Designing a nanobody against YukD

How can a binder cover exposed greasy side chains while satisfying the charges and backbone groups around them? That is the problem posed by this site on YukD, a WXG100 secretion system protein from an unclassified Sarcina. No experiment stands behind what follows: the structures are computed, and every binding outcome is inferred from them.

Target sequence: MILIEVHVPVVQEKFEFKADENRLVYDIVNEMRQVISKKLREEDPPVAFELHSREQRRRLPPDNTLSGCGIGDGARLILV

Starting nanobody: EVQLVESGGGLVQAGGSLRLSCVASGIIIGNSILAWYRQPPGNERDWVATIYRGKRDYADSVKGRFTVSRDNAKNTLYLQMNSLEPEDTATYYCWDQNNRIWGQGTLVTVSS

This is the structural model for those sequences.
Amino acid sequence: MILIEVHVPVVQEKFEFKADENRLVYDIVNEMRQVISKKLREEDPPVAFELHSREQRRRLPPDNTLSGCGIGDGARLILV
Amino acid sequence: EVQLVESGGGLVQAGGSLRLSCVASGIIIGNSILAWYRQPPGNERDWVATIYRGKRDYADSVKGRFTVSRDNAKNTLYLQMNSLEPEDTATYYCWDQNNRIWGQGTLVTVSS
Repeated sequence: MILIEVHVPVVQEKFEFKADENRLVYDIVNEMRQVISKKLREEDPPVAFELHSREQRRRLPPDNTLSGCGIGDGARLILV
Repeated sequence: EVQLVESGGGLVQAGGSLRLSCVASGIIIGNSILAWYRQPPGNERDWVATIYRGKRDYADSVKGRFTVSRDNAKNTLYLQMNSLEPEDTATYYCWDQNNRIWGQGTLVTVSS
């Protein structure tokens, strides 16, 4: 388990949570979509999101794990 | 024929200002999650700013200097860039996240 920060500009919030670093990026994105959907109850944008690392300045491939992408404790990610 | 077309890029001195425009045709962008990205030379595209409904958010590196806005009557997204720095040099792209369409890009070069 690692502590990560995910910035979500569409709702102007940053979320901190513990994640299993062996989970796929795809699964993290799907969890965050549910959080966004709850935040936007009145309107649910039918969009795809991507997870990016602020430190690595790149998109994280959805078919790789957090650890496989080099994401560790204290990472700062952005969901766009 | 659906497209986004950026304009307003150019060469500017450090400390200067530019306003970028992104005009949409073939789609209505007023209900979309809209963003500006930039790609510095030799690097990947990097998120700059997002606007959705009444909400605007910015990368830390541009906060306070850049302002995203839109004009729904003109179907146009804007980026006002003030206090430009050489590190802002990049090709700037507009992105309609709902329709998953990129613009062609407009080059901004900031010289010292």

Residues are numbered sequentially along each chain, without an antibody numbering scheme. Every replacement is in the nanobody, and each mutant is built on and compared with the template, the best design so far.

1. What happens when Y52I, R53E and N98D are made together? In CDR2, Y52 rests on target V10 and L40, while R53 has no steady partner; N98 in CDR3 touches target V47. Result: The mutant underperforms badly in silico, with no reliable placement on the target. Losing the aromatic ring or adding acids may be responsible, but the effects cannot be separated.

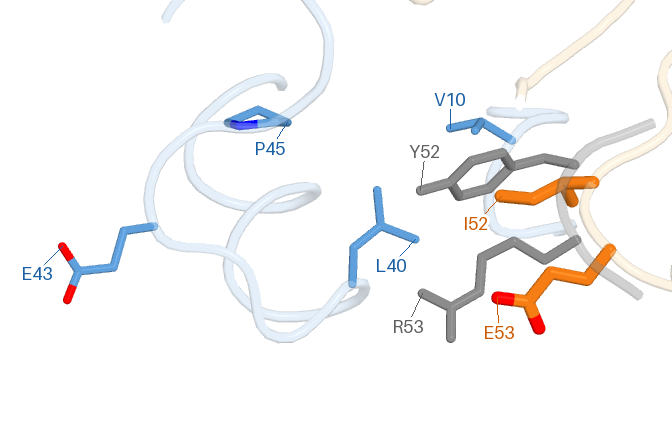
Y52I and R53E near target V10, L40, E43 and P45, with old side chains in gray, new ones in orange and target residues in blue. In every panel, a dashed line is a polar contact in that particular model; some don't hold up in repeat predictions, and the text doesn't count them.

2. How does G54D fare, at a CDR2 glycine with no lasting target contact? Result: Predicted affinity rises, and this mutant becomes the template. D54 makes no steady contact either, so any benefit is probably indirect, perhaps through the shape of the loop.

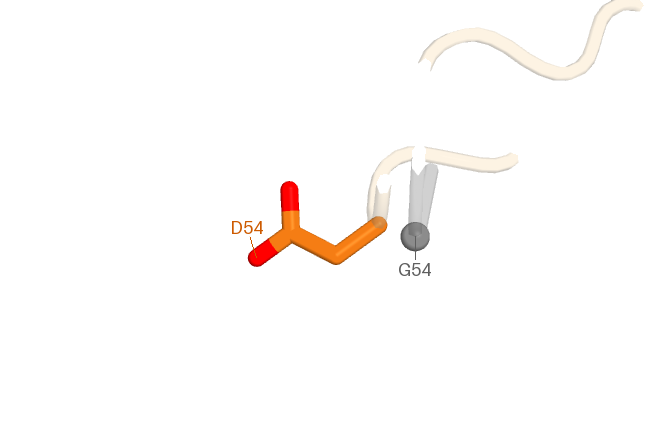
G54D, with no target residue near enough to draw.

3. Binder D57 in CDR2 hydrogen-bonds to target H7 and lies against P9 and Q12. What does D57T do? Result: The calculation strongly disfavors it and finds no convincing pose. In this template, the carboxylate's bond to H7 may be hard for a neutral, branched side chain to replace.

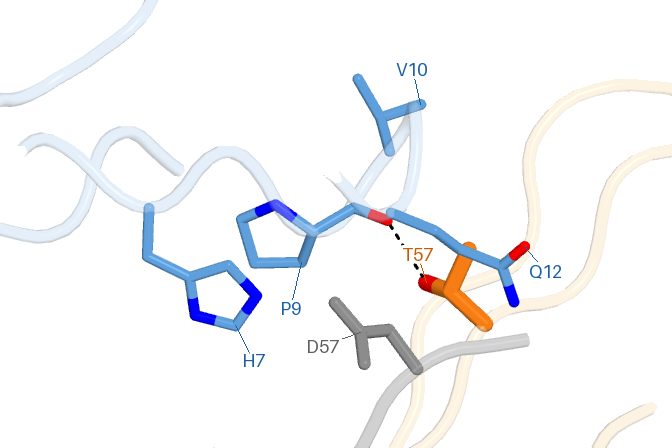
D57T beside target H7, P9, V10 and Q12.

4. In the current template, binder R53 forms a salt bridge with target E42. What follows from R53K? Result: Predicted affinity is essentially unchanged, and the template stays. K53 makes the same bridge, suggesting that either long, positive side chain can serve.

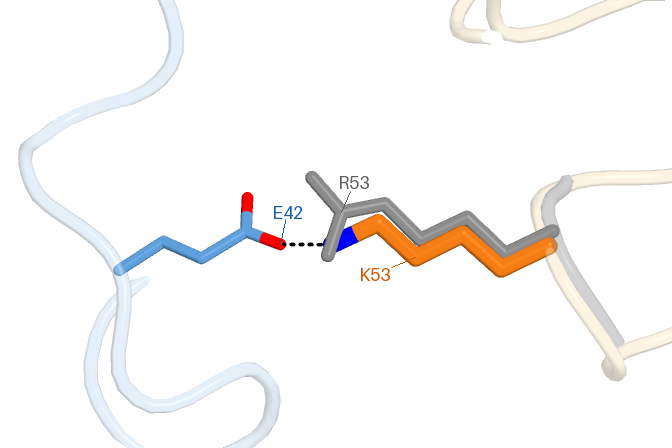
R53K with target E42.

5. I33 in CDR1 nestles against target V10 and V47. What is the effect of I33T? Result: It is expected to reduce affinity sharply, and the complex cannot be modelled with confidence. Threonine keeps the branching but is smaller and polar, probably a poor match for these valines.

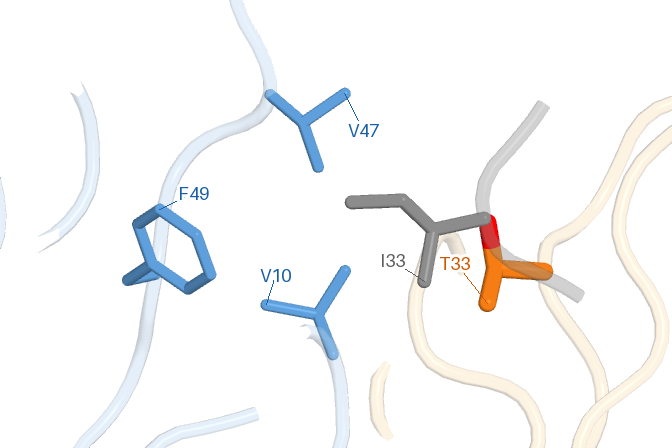
I33T among target V10, V47 and F49.

6. Binder Y52 now touches target V10, L40 and E42, and hydrogen-bonds to E42. How does Y52K compare? Result: Predicted affinity falls steeply, and no dependable pose emerges. Although lysine could pair with glutamate, it presumably cannot cover the neighboring hydrocarbon as a ring does.

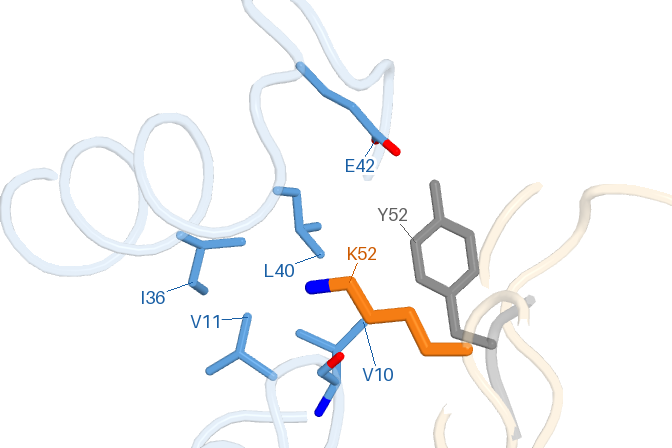
Y52K, laid onto the earlier design's pose, near target V10, L40 and E42.

7. What does I33Y do to the binder position that meets target V10 and V47? Result: The mutant is heavily disfavored by the calculation, and its placement is uncertain. Taken with I33T, this suggests a need for both nonpolar character and a size close to isoleucine's.

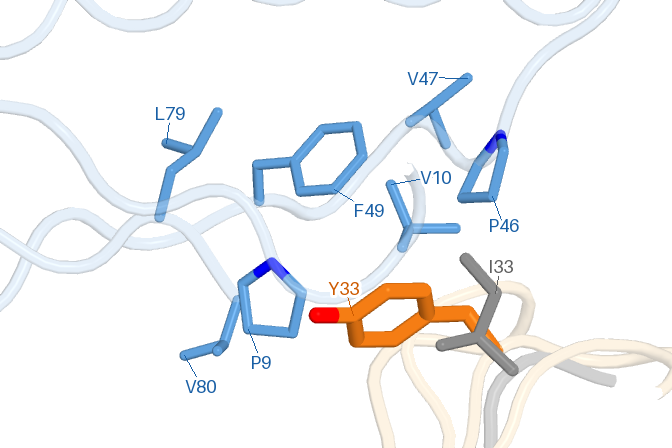
I33Y with target P9, V10, V47 and F49.

8. D57E lengthens the binder acid that bonds to target H7 and touches P9 and Q12. What is the outcome? Result: It greatly underperforms in silico, yielding no trustworthy pose. Charge alone is evidently not enough, and the extra methylene may put the carboxylate out of position.

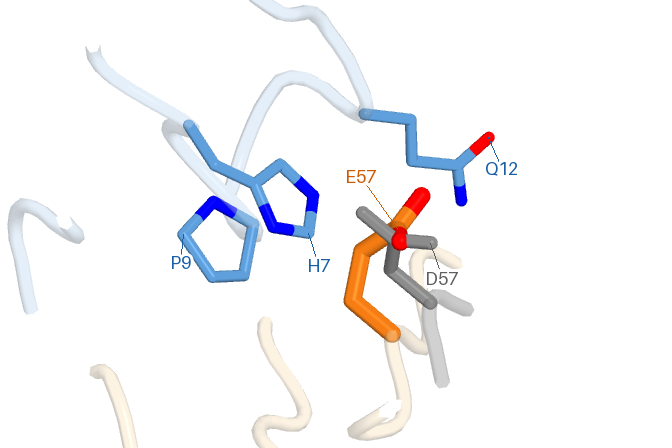
D57E beside target H7, P9 and Q12.

9. T50 in CDR2 sits against target P9. How does T50Y fare? Result: A large drop in affinity is predicted, with no well-defined complex. The bulky ring probably lacks room where the binder approaches this target loop.

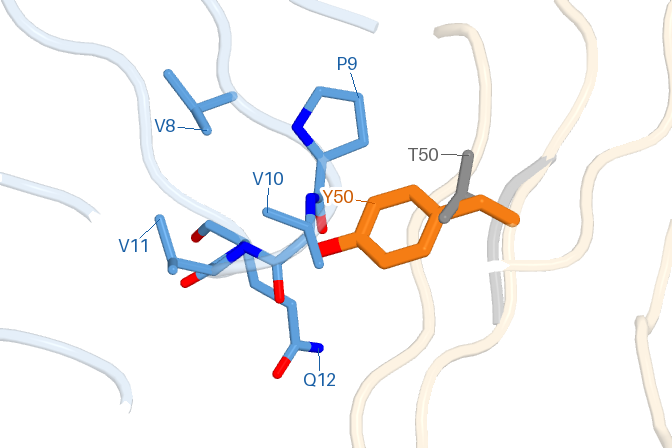
T50Y, laid onto the earlier design's pose, along target V8 to Q12.

10. Q97 in CDR3 touches target V47 and F49 and hydrogen-bonds to the backbone of A48. What comes of Q97I? Result: The calculation strongly disfavors the mutant and cannot place it reliably. Isoleucine might seem suited to these nonpolar neighbors, but its branching and lack of a polar tip may both count against it.

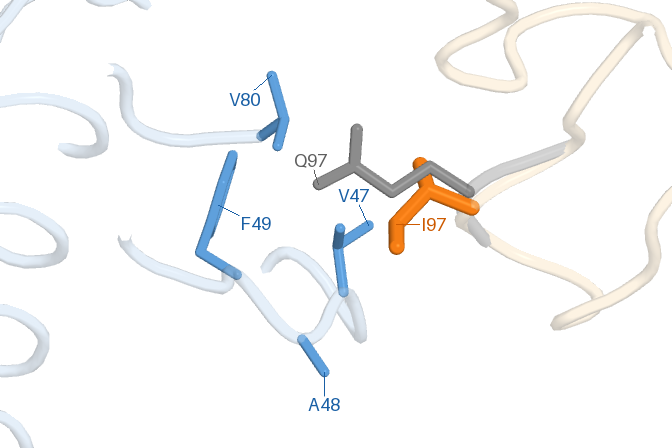
Q97I, laid onto the earlier design's pose, near target V47, A48, F49 and V80.

11. What if I33M, Y52F and R56T are combined? Binder I33 meets target V10 and V47, Y52 meets V10, L40 and E42, and R56 has a backbone hydrogen bond with Q12. Result: Predicted affinity falls a long way, and no credible pose remains. Phenylalanine lacks the hydroxyl that can bond to E42, though either other replacement could also be responsible.

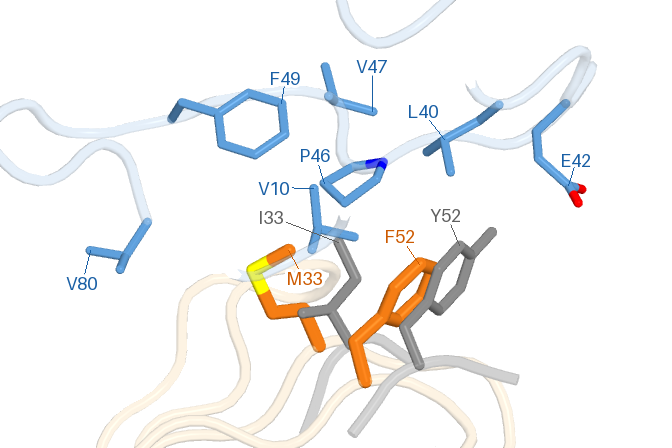
I33M and Y52F near target V10, L40, E42 and V47.

12. K55 in CDR2 lies against target Q12 and L40. What does K55Q bring? Result: The mutant underperforms severely in silico, without a settled pose. Glutamine may offer L40 less nonpolar surface than lysine's long stem does.

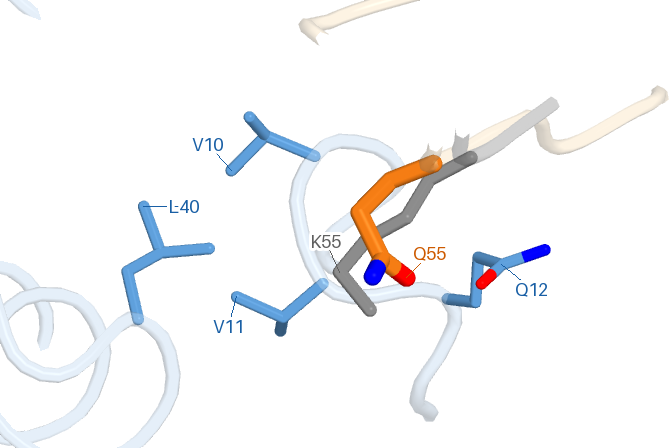
K55Q with target V10, V11, Q12 and L40.

13. How do K55V, R56H and Q97F perform together? Binder K55 touches target Q12 and L40, R56 makes a backbone bond with Q12, and Q97 touches V47 and F49 while bonding to A48. Result: The combination is expected to reduce affinity greatly, and its pose is unresolved. Valine may fall short of L40 and phenylalanine cannot supply glutamine's hydrogen bond, but no single cause is isolated.

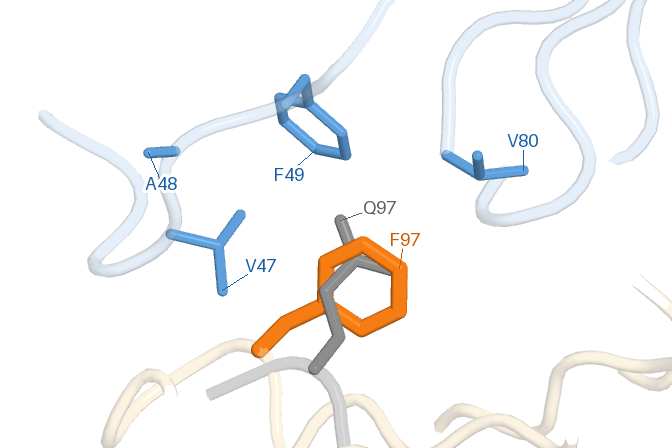
Q97F near target V47, A48, F49 and V80.

14. I29 in CDR1 makes no steady contact with the target. What happens with I29V? Result: It outperforms the template in silico and takes its place. V29 also stays clear of the target, yet binder E44 gains packing and a backbone hydrogen bond with target R57, and binder W95 meets V80. Binder Q97 loses its bond to A48, so that bond is dispensable in this design. The contacts do not explain how the replacement causes these shifts.

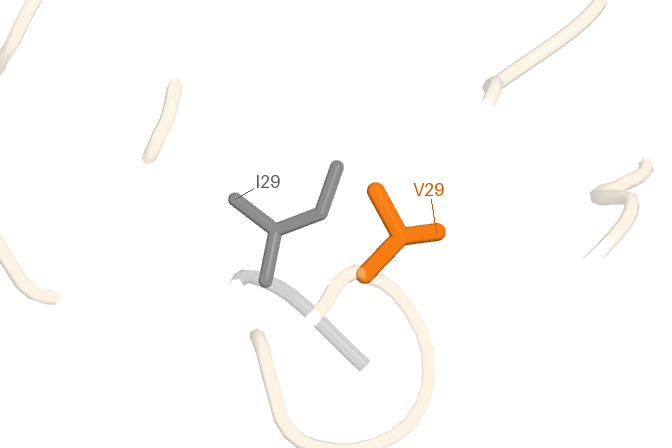
I29V, with no target residue within drawing range.

15. What is the effect of R53S, D57P and N98Y together? Binder R53 pairs with target E42, D57 bonds to H7 and touches P9 and Q12, and N98 touches V47. Result: The calculation disfavors this mutant by a wide margin and gives no secure pose. The lost salt bridge, a backbone constrained by proline or the added bulk at 98 could each contribute.

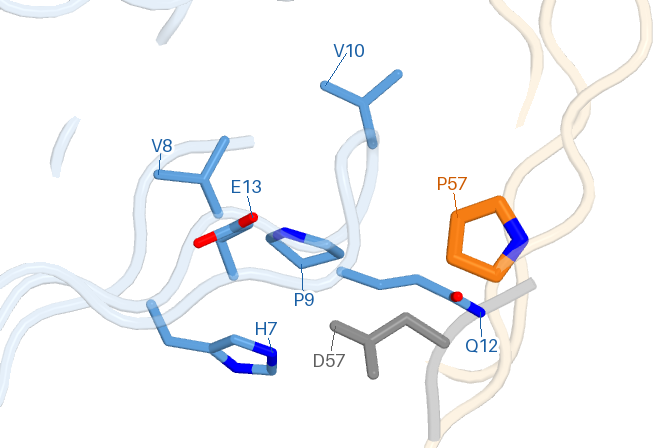
D57P near target H7, P9, Q12 and E13.

16. How does the trio T50S, Y52F and Q97R fare? Binder T50 touches target P9, Y52 covers V10 and L40 and bonds to E42, and Q97 now rests on V80. Result: Predicted affinity drops sharply, with no reliable arrangement of the chains. This is another poor outcome involving Y52F, consistent with a useful hydroxyl, although that replacement is not tested alone.

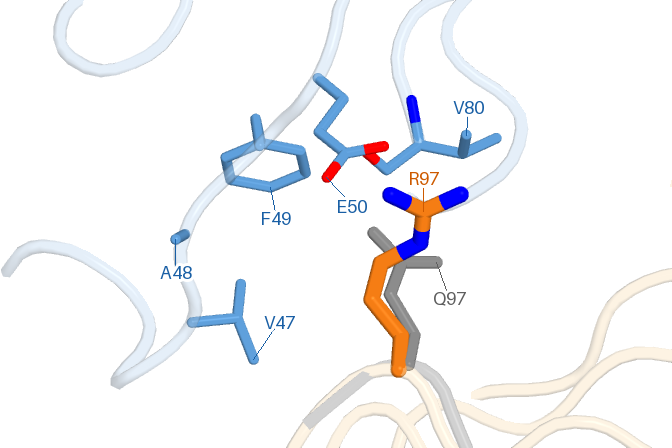
Q97R, laid onto the earlier design's pose, near target V47, F49, E50 and V80.

17. What follows from L34M, K55F and D57T together? L34 in CDR1 has no steady target contact, binder K55 touches target Q12 and L40, and binder D57 bonds to H7 and touches P9 and Q12. Result: The mutant is favored by the calculation and becomes the template. M34 still has no steady partner, F55 lies on L40, and T57 hydrogen-bonds to the backbone of P9 while touching V11 and Q12. Binder T50 gains contact with V10, and Y52 packs against E42 and P46. Meanwhile, binder E44 and D46 lose a backbone bond and a salt bridge, respectively, with target R57, and binder W47 leaves I78. Since D57T alone fares poorly in mutant 3, its value seems to depend on context, perhaps on a repositioned CDR2. The credit belongs to the combination.

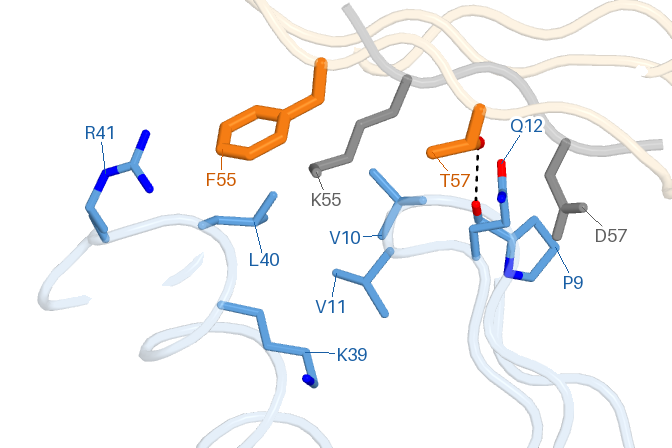
D57T and K55F near target P9, V11, Q12 and L40.

18. Binder R53 now hydrogen-bonds to the backbone of target L40, besides lying against E42 and forming a salt bridge with it. What does R53N do? Result: It is expected to reduce affinity substantially. N53 has no steady target contact, and packing is also lost between binder E44 and target R57, and between binder W95 and target V80. Given the earlier tolerance of lysine, asparagine probably lacks the necessary reach and charge.

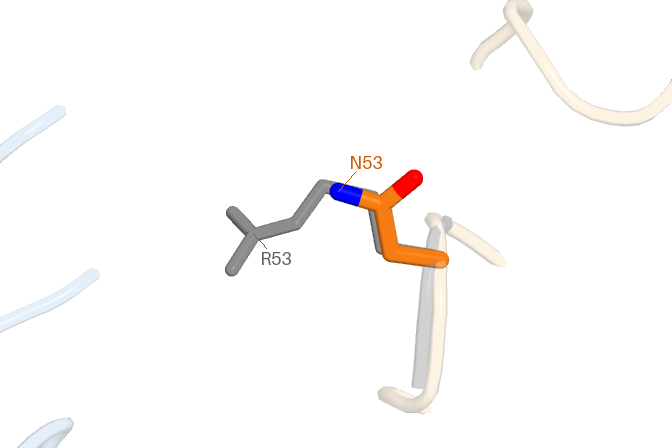
R53N, with the old binder laid onto the new pose and no target residue near enough to draw.

19. Binder T50 now lies against target V10. What is the outcome of T50V? Result: The mutant falls far behind in silico, with no believable pose. Valine is almost the same shape, so threonine's hydroxyl may matter, perhaps within the nanobody itself; the target contacts do not account for the loss.

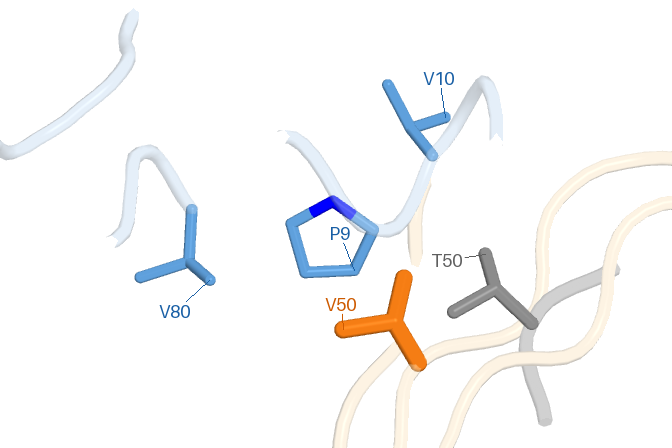
T50V beside target P9, V10 and V80.

The best design overall is mutant 17, which carries I29V, L34M, G54D, K55F and D57T. It far outperforms the starting nanobody in silico, though its modelled interface is only moderately certain.

Final nanobody: EVQLVESGGGLVQAGGSLRLSCVASGIIVGNSIMAWYRQPPGNERDWVATIYRDFRTYADSVKGRFTVSRDNAKNTLYLQMNSLEPEDTATYYCWDQNNRIWGQGTLVTVSS

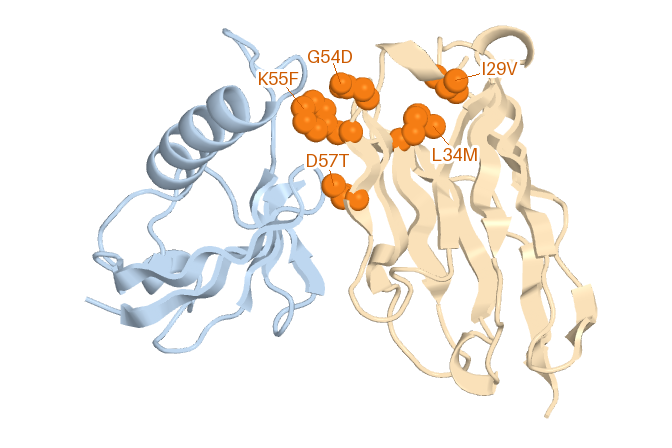
The final complex, with the target in pale blue, the binder in pale orange and side chains that differ from the start as orange spheres.

What does this target want? The predictions favor closely fitted cover for its P9, V10, L40 and V47, supplied by binder I33, W47, T50, Y52 and F55. That means a medium aliphatic side chain at 33, a small hydroxyl-bearing one at 50, and tyrosine at 52, where it can also bond to target E42. Position 53 is best kept long and positive, facing that same glutamate. At 57, aspartate is favored in the earlier templates, and threonine only in the design that also has F55, M34 and V29.

In CDR3, the final model has W95 and Q97 on target V80, N98 on V47 and R100 paired with E50, although W95 and R100 are untested by replacement. The calculation also favors V29 and D54, which have no steady target contact. It argues against tyrosine at 33 or 50, threonine at 33, valine at 50, lysine at 52, asparagine at 53, glutamine at 55, glutamate at 57 and isoleucine at 97.